Shaping a nanobody against a Gloeobacterales transcriptional regulator

The starting design is a nanobody (VHH) that sits against a helical surface of its target, a transcriptional regulator from Gloeobacterales, with all three of its binding loops, the CDRs.

Target sequence, possibly one domain of the protein: MPFPRSRSRPPKLRLPLVLNREECEVLGCALEQAIAEAAPGSDELALLYTLLRKTERIGRKFADEATRWGTDDLGDD

Starting nanobody: QVQLQESGGGLVQAGGSLRLSCAASGRIDIIFIMGWYRQAPGKERELVATIGNWGVTKYADSVRGRFTIARDNAKNTVYLQMNSLNPEDTAVYYCNADAVAEGAEGYSEYWGQGTQVTVSS

Predicted complex (target, then binder):
């Protein structure tokens, strides 16, 4: 019976973040404020852009839902 | 493969106004931030203003209150409204963006070719 290659977990554990519209807008603004203060070319800036890209994808889903069902369907969230 | 195209520069008298535009085109995944830098003869290029997709702006102290940056995300276009211009604003103005080209692994910095703004006294 083969042994597992390693007993440790993969370093790429990823967990979800669930946001409503207001939380997404606040997060996007906060990330952009941090980006404005980060050093050009830094690892911090690259990671902040990675986070902002994920936030933009969530934001697009709110816009897509508004198009499909109108703003009234999304306004209560 | 992102291209920035500027317009709106020219000659204006002191106290006047100009509006610069910059449109991004090409194979674009996302544009994180767009903005304007300027370079006067004999000086280093300096930040004028930036704006992100979520509306966070940054201005140089020398232009605060006179210049307004705005962005149309649907058109990938940034605008710089320049009011109360003075001769010290004379410079080449460059559009700038940090963006991810479609298919790229990370972001790159892109520059326009520049547009001349000349303010006569």
């Amino acid at each position: 019976m083969p042994f597992p290659r390693s007993r440790s977990r993969p370093p790429k554990l990823r967990l979800p973040l669930v946001l409503n519209r207001e939380e997404c807008e606040v997060l996007g603004c906060a990330l952009e404020q941090a980006i404005a203060e980060a050093a050009p070319g830094s690892d911090e800036l690259a990671l902040l852009y990675t986070l902002l890209r994920k936030t933009e994808r969530i934001g697009r889903k709110f816009a897509d839902e508004a198009t499909r069902w109108g703003t009234d369907d999304l306004g209560d969230d | 493969q992102v291209q920035l195209q500027e317009s709106g520069g020219g000659l204006v008298q002191a106290g006047g106004s100009l509006r610069l535009s910059c449109a991004a085109s090409g194979r674009i995944d996302i544009i994180f931030i767009m903005g304007w830098y300027r370079q006067a003869p004999g000086k280093e290029r300096e930040l004028v203003a930036t704006i992100g997709n979520w509306g966070v702006t940054k201005y140089a102290d020398s232009v605060r209150g006179r210049f307004t940056i705005a962005r149309d995300n649907a058109k990938n276009t940034v605008y710089l409204q320049m009011n109360s211009l003075n001769p010290e604003d004379t410079a080449v103005y460059y559009c700038n963006a940090d963006a991810v080209a479609e298919g790229a692994e990370g972001y790159s910095e892109y520059w326009g070719q520049g547009t001349q703004v000349t303010v006569s006294s």

Numbering runs sequentially along each chain and follows no antibody scheme. In the binder's CDR1, Asp29, Ile30 and Phe32 face target Tyr49, Leu52, Arg53 and Glu56. The CDR2 backbone hydrogen-bonds to target Glu32, while that loop's Trp54 lies between the target stretch from Cys24 to Glu32 and target Thr55 and Glu56. From CDR3, Asp98 and Tyr107 reach target Tyr49.

All structures and effects on binding here are computed, not measured, and reflect how a model judges the interface. Each variant is made from and compared with the best design so far, called the template.

Q: What does Asp29Glu do in CDR1, where the aspartate forms a salt bridge with target Arg53?

A: It is predicted to be tolerated, and the template stays. Glu29 pairs with target Arg53 and Arg57, and CDR3 gains contact with that same Arg53, but binder Asn53 and Trp54 lose some packing. The gains and losses may cancel.

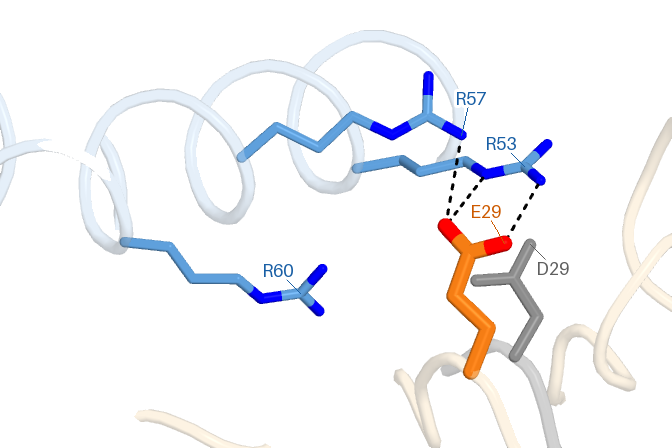
Asp29Glu, with the old side chain in gray, the new one in orange, and target Arg53, Arg57 and Arg60 in blue. Here and below, any dashes link polar atoms that lie close in one sampled model; the text follows the consensus of the predictions, so the two can differ.

Q: Binder Trp54 rests against target Cys24, Glu25, Gly28, Cys29, Glu32, Thr55 and Glu56, and hydrogen-bonds to the last of these. How does Trp54Phe fare?

A: It ranks higher and becomes the template. Phe54 gives up target Cys24 and the bond to Glu56 but reaches Leu52, while binder Asn53 also lets go of target Glu56. The smaller, wholly nonpolar ring probably fits this site well enough to outweigh the lost hydrogen bonds.

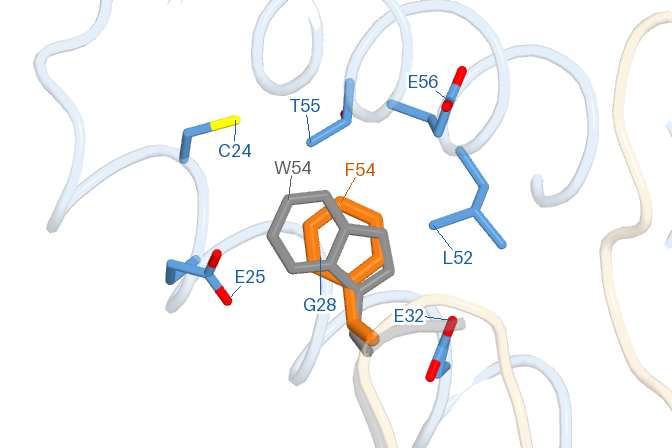
Trp54Phe among target Cys24, Glu25, Gly28, Glu32, Leu52, Thr55 and Glu56.

Q: What about Asp29Ser, Ile33Trp and Val56Phe together? In CDR1, Asp29 now pairs with target Arg53 and Arg57, and Ile33 grazes target Tyr49. In CDR2, Val56 meets target Cys29, Glu32 and Gln33.

A: Predicted affinity increases, and all three edits are carried forward. Ser29 hydrogen-bonds to target Arg53. Trp33 lies against target Glu32, Ile35 and Tyr49 and hydrogen-bonds to the tyrosine, which binder Asp98 releases. Phe56 extends to target Ala36. The larger rings plausibly cover more of the helical surface, though no edit can be credited alone.

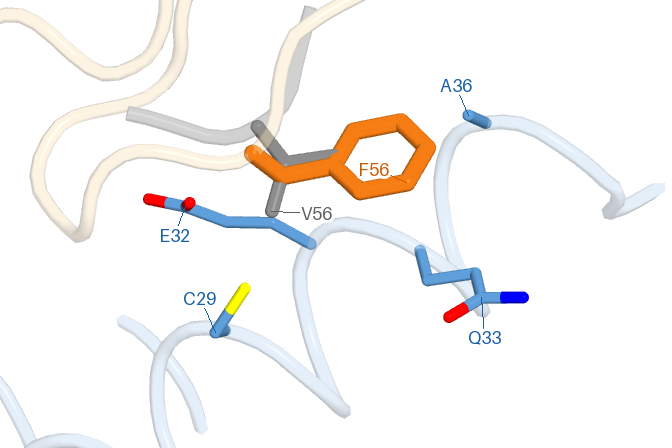
Val56Phe beside target Cys29, Glu32, Gln33 and Ala36.

Q: Gly55 in CDR2 bonds to target Glu32 through its backbone. What follows from Gly55Tyr?

A: The ranking is about level, so glycine stays. Tyr55 keeps the backbone bond, but its ring finds no steady partner, and binder Phe32, Trp33 and Phe56 each shed some packing. The backbone seems to be what the target uses here.

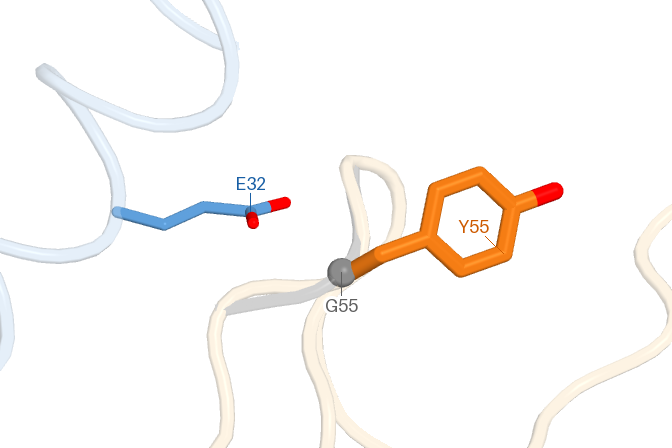
Gly55Tyr next to target Glu32.

Q: How does Phe54Val affect CDR2, whose Phe54 contacts target Gly28, Cys29, Glu32, Leu52, Thr55 and Glu56?

A: It is predicted to be severely damaging. The calculation cannot place this variant reliably, so its contacts are unknown. A short, branched valine is probably unable to span the site as the ring does.

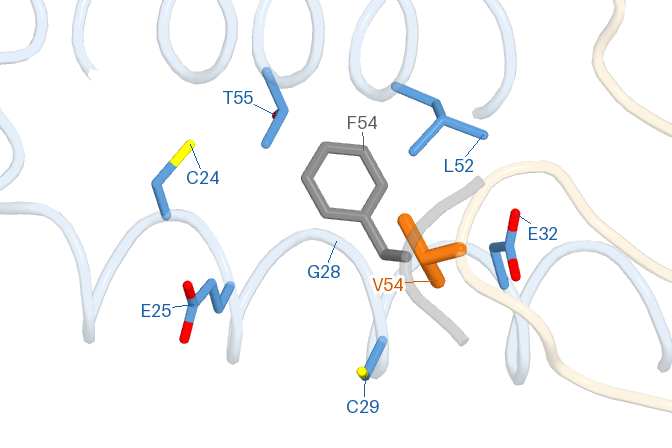
Phe54Val with target Gly28, Cys29, Glu32, Leu52 and Thr55.

Q: Binder Trp33 covers target Glu32, Ile35 and Tyr49, with a hydrogen bond to the tyrosine. What happens with Trp33Arg?

A: The variant ranks far lower. Arg33 still hydrogen-bonds to target Tyr49 but loses the packing, and added contacts from binder Phe54 and Asp98 do not compensate. No salt bridge to target Glu32 appears. This suggests that tryptophan's broad face matters beyond its hydrogen bond.

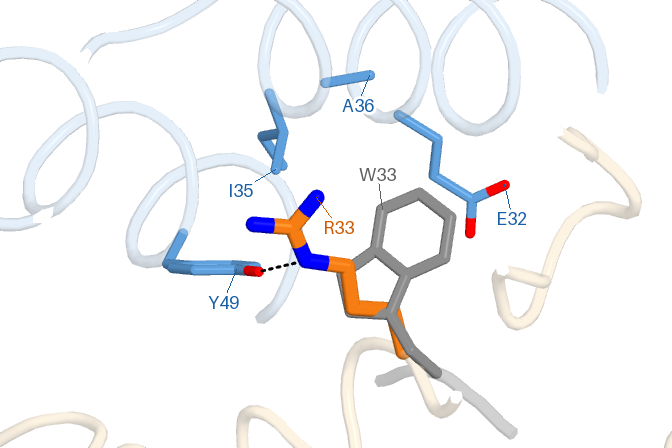
Trp33Arg near target Glu32, Ile35, Ala36 and Tyr49.

Q: And Phe32Trp, where the CDR1 phenylalanine leans on target Tyr49, Leu52 and Arg53?

A: This edit is predicted to strengthen binding and joins the template. Trp32 keeps those partners and adds target Glu56. Binder Ser29 and Val100 lose their contacts with target Arg53, and binder Trp33 its packing against target Tyr49. The wider ring likely repays these losses by covering more of the helix.

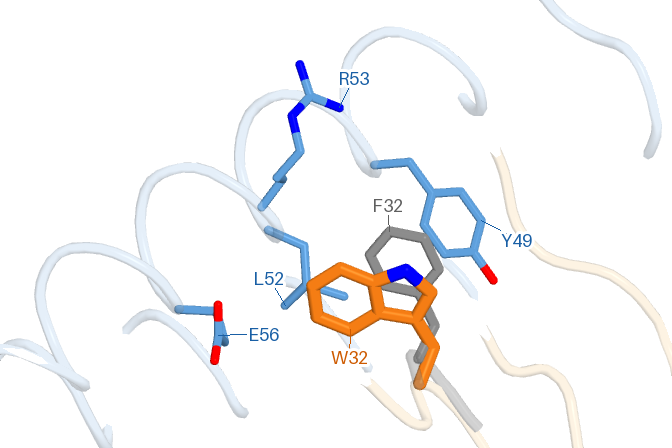
Phe32Trp against target Tyr49, Leu52, Arg53 and Glu56.

Q: What comes of Ile30Val, Val100Ile and Glu109Pro? Ile30 in CDR1 touches target Glu56, while the two CDR3 residues have no lasting contact with the target.

A: Predicted affinity is essentially unchanged, and so is the template. Val30 still meets target Glu56, and the new CDR3 residues remain unengaged, which probably explains the indifference.

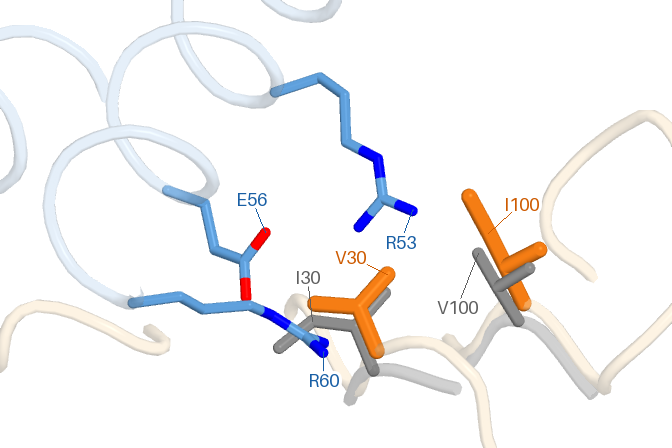
Ile30Val and Val100Ile with target Arg53, Glu56 and Arg60.

Q: In CDR2, Gly52 brushes target Glu32, Phe54 spans from target Gly28 across to Leu52, and the Gly55 backbone bonds to target Glu32. How do Gly52Asn, Phe54Val and Gly55Arg fare together?

A: They are strongly disfavored by the calculation, which finds no dependable binding arrangement. Phe54Val was already very damaging by itself in an earlier template and could be enough to explain this. The other edits' effects cannot be separated.

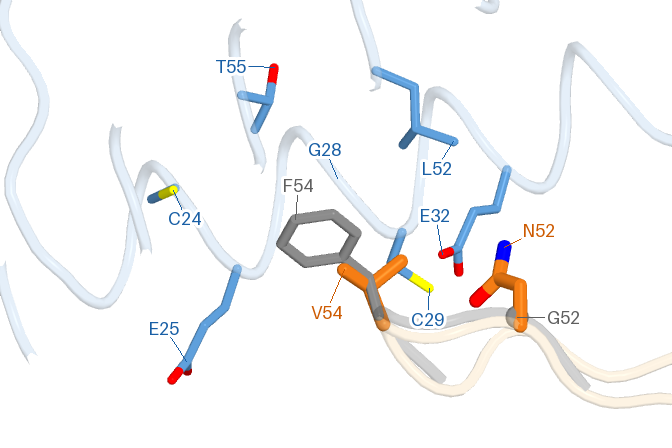
Phe54Val and Gly52Asn overlaid on the template's pose, near target Gly28, Cys29, Glu32 and Leu52.

Q: What of Ile30Val, Val100Ile and Ala101Pro? Binder Ile30 touches target Glu56, and neither CDR3 residue has a steady partner.

A: The set is predicted to be tolerated but is not adopted. Val30 preserves the contact, and Ile100 and Pro101 gain none. Even proline's restricted backbone seems acceptable in this part of the loop.

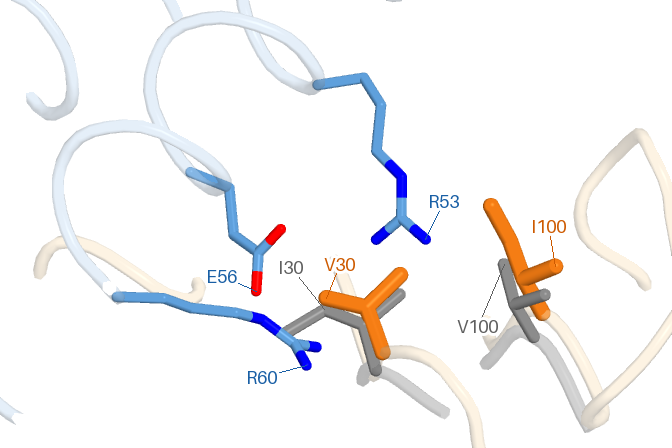
Ile30Val and Val100Ile alongside target Arg53, Glu56 and Arg60.

Q: Binder Trp32 lies along the target helix from Tyr49 to Glu56, binder Gly52 skims target Glu32, and binder Phe54 fills the site by target Gly28 and Leu52. What do Trp32Phe, Gly52Arg and Phe54Asn do?

A: Predicted affinity decreases sharply, and no trustworthy complex emerges. The set undoes a favored edit, puts a long charged side chain where there was none, and swaps a nonpolar ring for a small amide. Any of these could contribute.

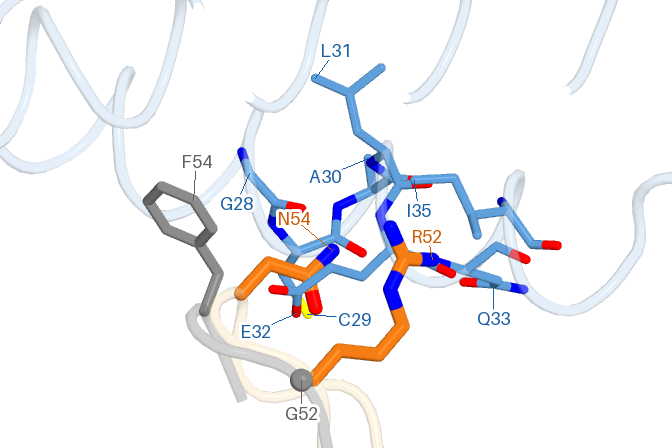
Phe54Asn and Gly52Arg overlaid on the template's pose, near target Gly28, Cys29, Glu32, Gln33 and Ile35.

Q: What if Phe54Lys replaces the binder ring that touches target Gly28, Cys29, Glu32, Leu52, Thr55 and Glu56?

A: It is predicted to weaken binding greatly. Lys54 keeps the backbone bond but touches only target Gly28 and Glu32, and forms no salt bridge. Despite the surrounding glutamates, the site appears to reward nonpolar bulk over positive charge.

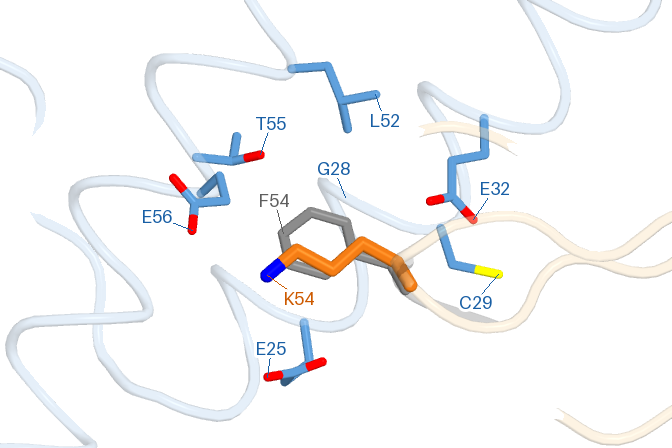
Phe54Lys among target Glu25, Gly28, Cys29, Glu32, Leu52, Thr55 and Glu56.

Q: How do Ser29Phe, Trp33Ile and Phe56Val compare with the template? There, the Ser29 backbone bonds to target Arg60, Trp33 engages target Glu32, Ile35 and Tyr49, and Phe56 covers target Glu32, Gln33 and Ala36.

A: The variant ranks much lower, and its position on the target is uncertain. Returning binder positions 33 and 56 to their smaller starting residues probably removes useful packing, although Phe29 may do harm of its own.

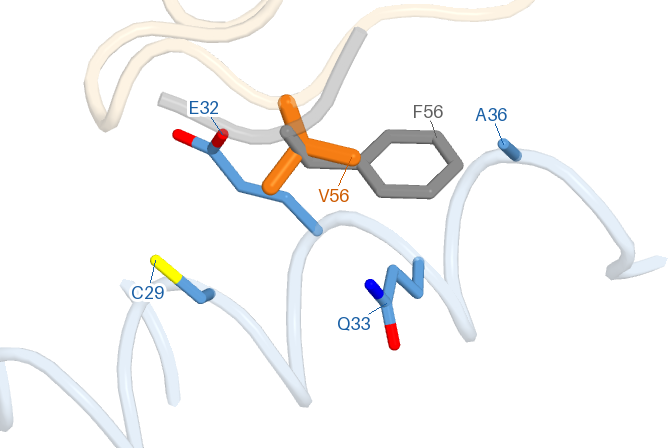
Phe56Val beside target Cys29, Glu32, Gln33 and Ala36.

Q: Binder Phe54 reaches from target Gly28 to Leu52 and Thr55, binder Gly55 bonds to target Glu32, and Tyr107 in CDR3 rests on target Tyr49. What results from Phe54His, Gly55Thr and Tyr107Glu?

A: The combination is predicted to be highly damaging. His54 hydrogen-bonds to target Glu25 and Glu56 but misses Leu52 and Thr55. The binder's new Thr55 only grazes target Glu32, and Glu107 leaves target Tyr49 for a faint contact with Arg53. New polar bonds apparently cannot replace what is lost, though the cause cannot be pinned on one edit.

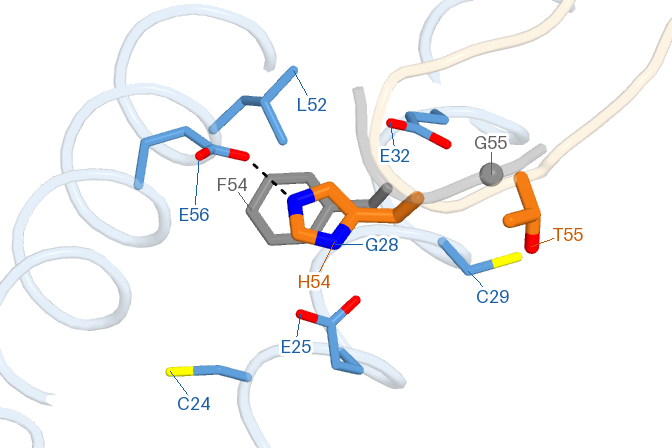
Phe54His and Gly55Thr with target Glu25, Gly28, Cys29, Glu32, Leu52 and Glu56.

Q: What does Ile30Val do alone, at the CDR1 residue touching target Glu56?

A: It ranks about the same, and isoleucine stays. Valine makes the same contact, so the extra carbon of isoleucine seems dispensable.

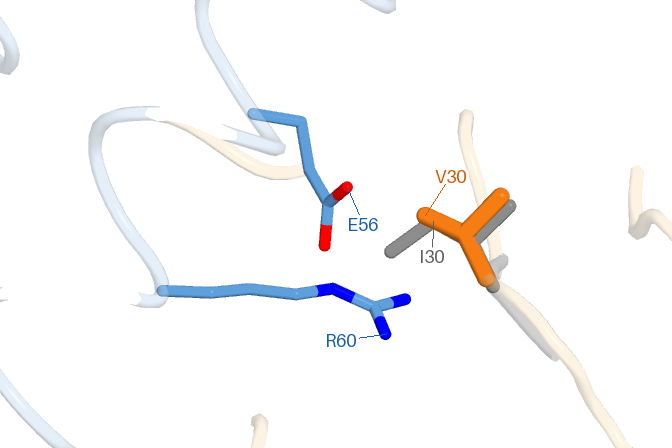
Ile30Val near target Glu56 and Arg60.

Q: And Tyr107His, where the CDR3 tyrosine rests on target Tyr49?

A: The calculation has no clear preference, leaving the template as it is. His107 also lies against target Tyr49, suggesting that a smaller ring can serve here.

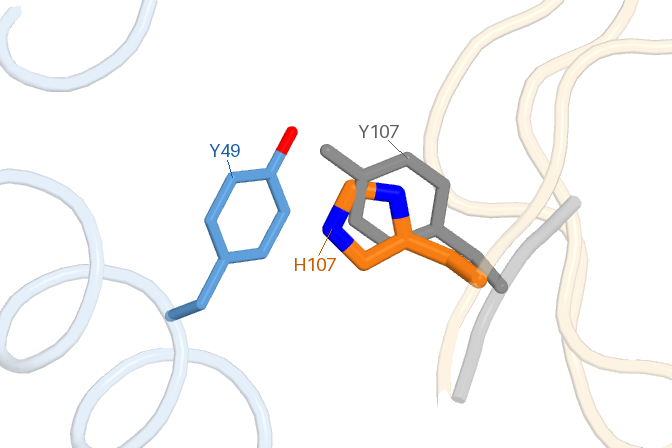
Tyr107His next to target Tyr49.

Q: How does Phe54Met fare in place of the binder ring that contacts target Gly28, Cys29, Glu32, Leu52, Thr55 and Glu56?

A: It ranks lower, though the drop is milder than with valine or lysine. Met54 retains target Gly28, Glu32 and Glu56 but loses the rest, and binder Phe56 trades target Ala36 for Cys29. A flexible nonpolar chain seems to be only a partial substitute for a flat ring.

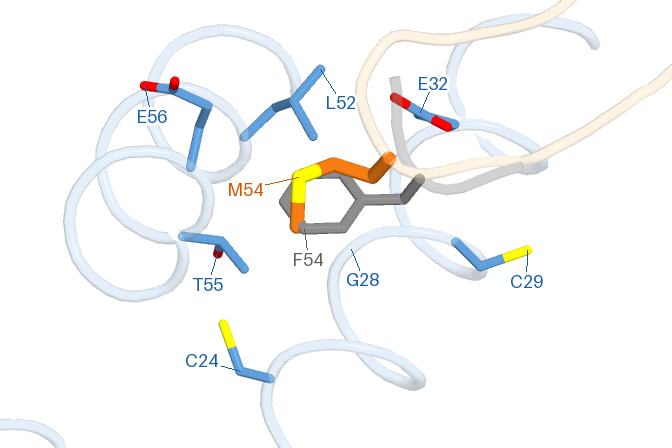
Phe54Met among target Cys24, Gly28, Cys29, Glu32, Leu52, Thr55 and Glu56.

Q: Gly52 in CDR2 makes only glancing contact with target Glu32. What is the effect of Gly52Ile?

A: It is heavily disfavored by the calculation, which cannot settle on a placement. The contacts do not explain why. A branched side chain may crowd its neighbors or distort the loop that grips target Glu32.

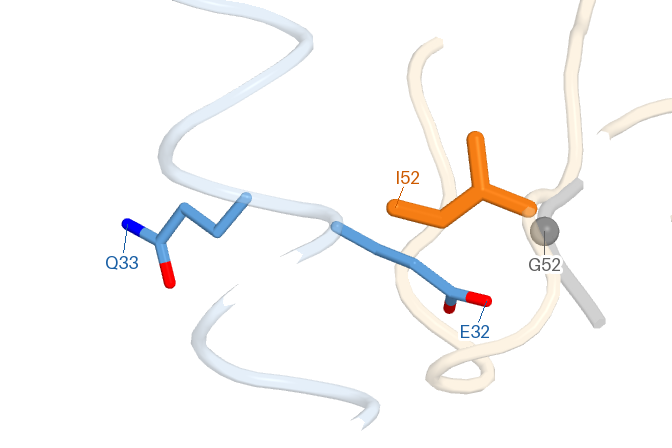
Gly52Ile overlaid on the template's pose, near target Glu32 and Gln33.

The best design overall carries Asp29Ser, Phe32Trp, Ile33Trp, Trp54Phe and Val56Phe. It ranks far higher than the start, and its interface is predicted with confidence.

Final nanobody: QVQLQESGGGLVQAGGSLRLSCAASGRISIIWWMGWYRQAPGKERELVATIGNFGFTKYADSVRGRFTIARDNAKNTVYLQMNSLNPEDTAVYYCNADAVAEGAEGYSEYWGQGTQVTVSS

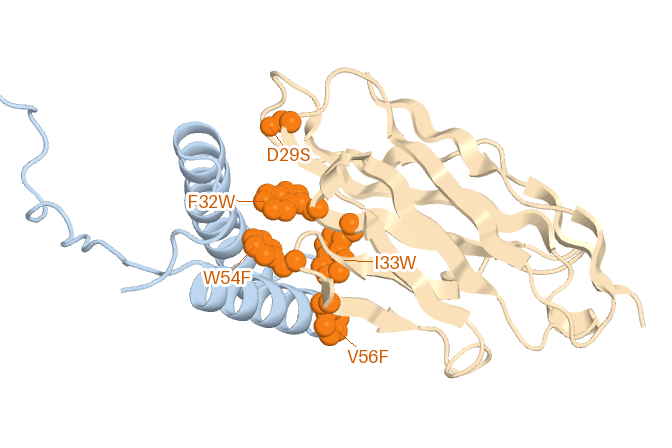
The whole final complex, with the target in pale blue, the binder in pale orange and the side chains that differ from the start as orange spheres.

The predictions favor a binder that lays aromatic side chains from CDR1 and CDR2 across the target's helices, while the backbone of binder residues 53 to 56 hydrogen-bonds to target Glu32. At binder position 54 they prefer phenylalanine, which reaches from target Gly28 to Leu52, over larger tryptophan, flexible methionine and especially short valine or charged lysine. They favor tryptophan at binder position 32, along the helix bearing target Tyr49 and Arg53, and tryptophan over arginine at 33, against target Glu32 and Ile35. Binder Phe56 and Ser29 are supported only as part of a group.

There is more freedom elsewhere in the binder: position 30 accepts valine, 55 tyrosine and 107 histidine, and the edits tried at 100, 101 and 109 make little predicted difference. The calculations favor keeping glycine at binder position 52, and avoiding any trade of the rings at 33 and 54 for small or charged side chains, even where a nearby target glutamate seems to invite a positive charge.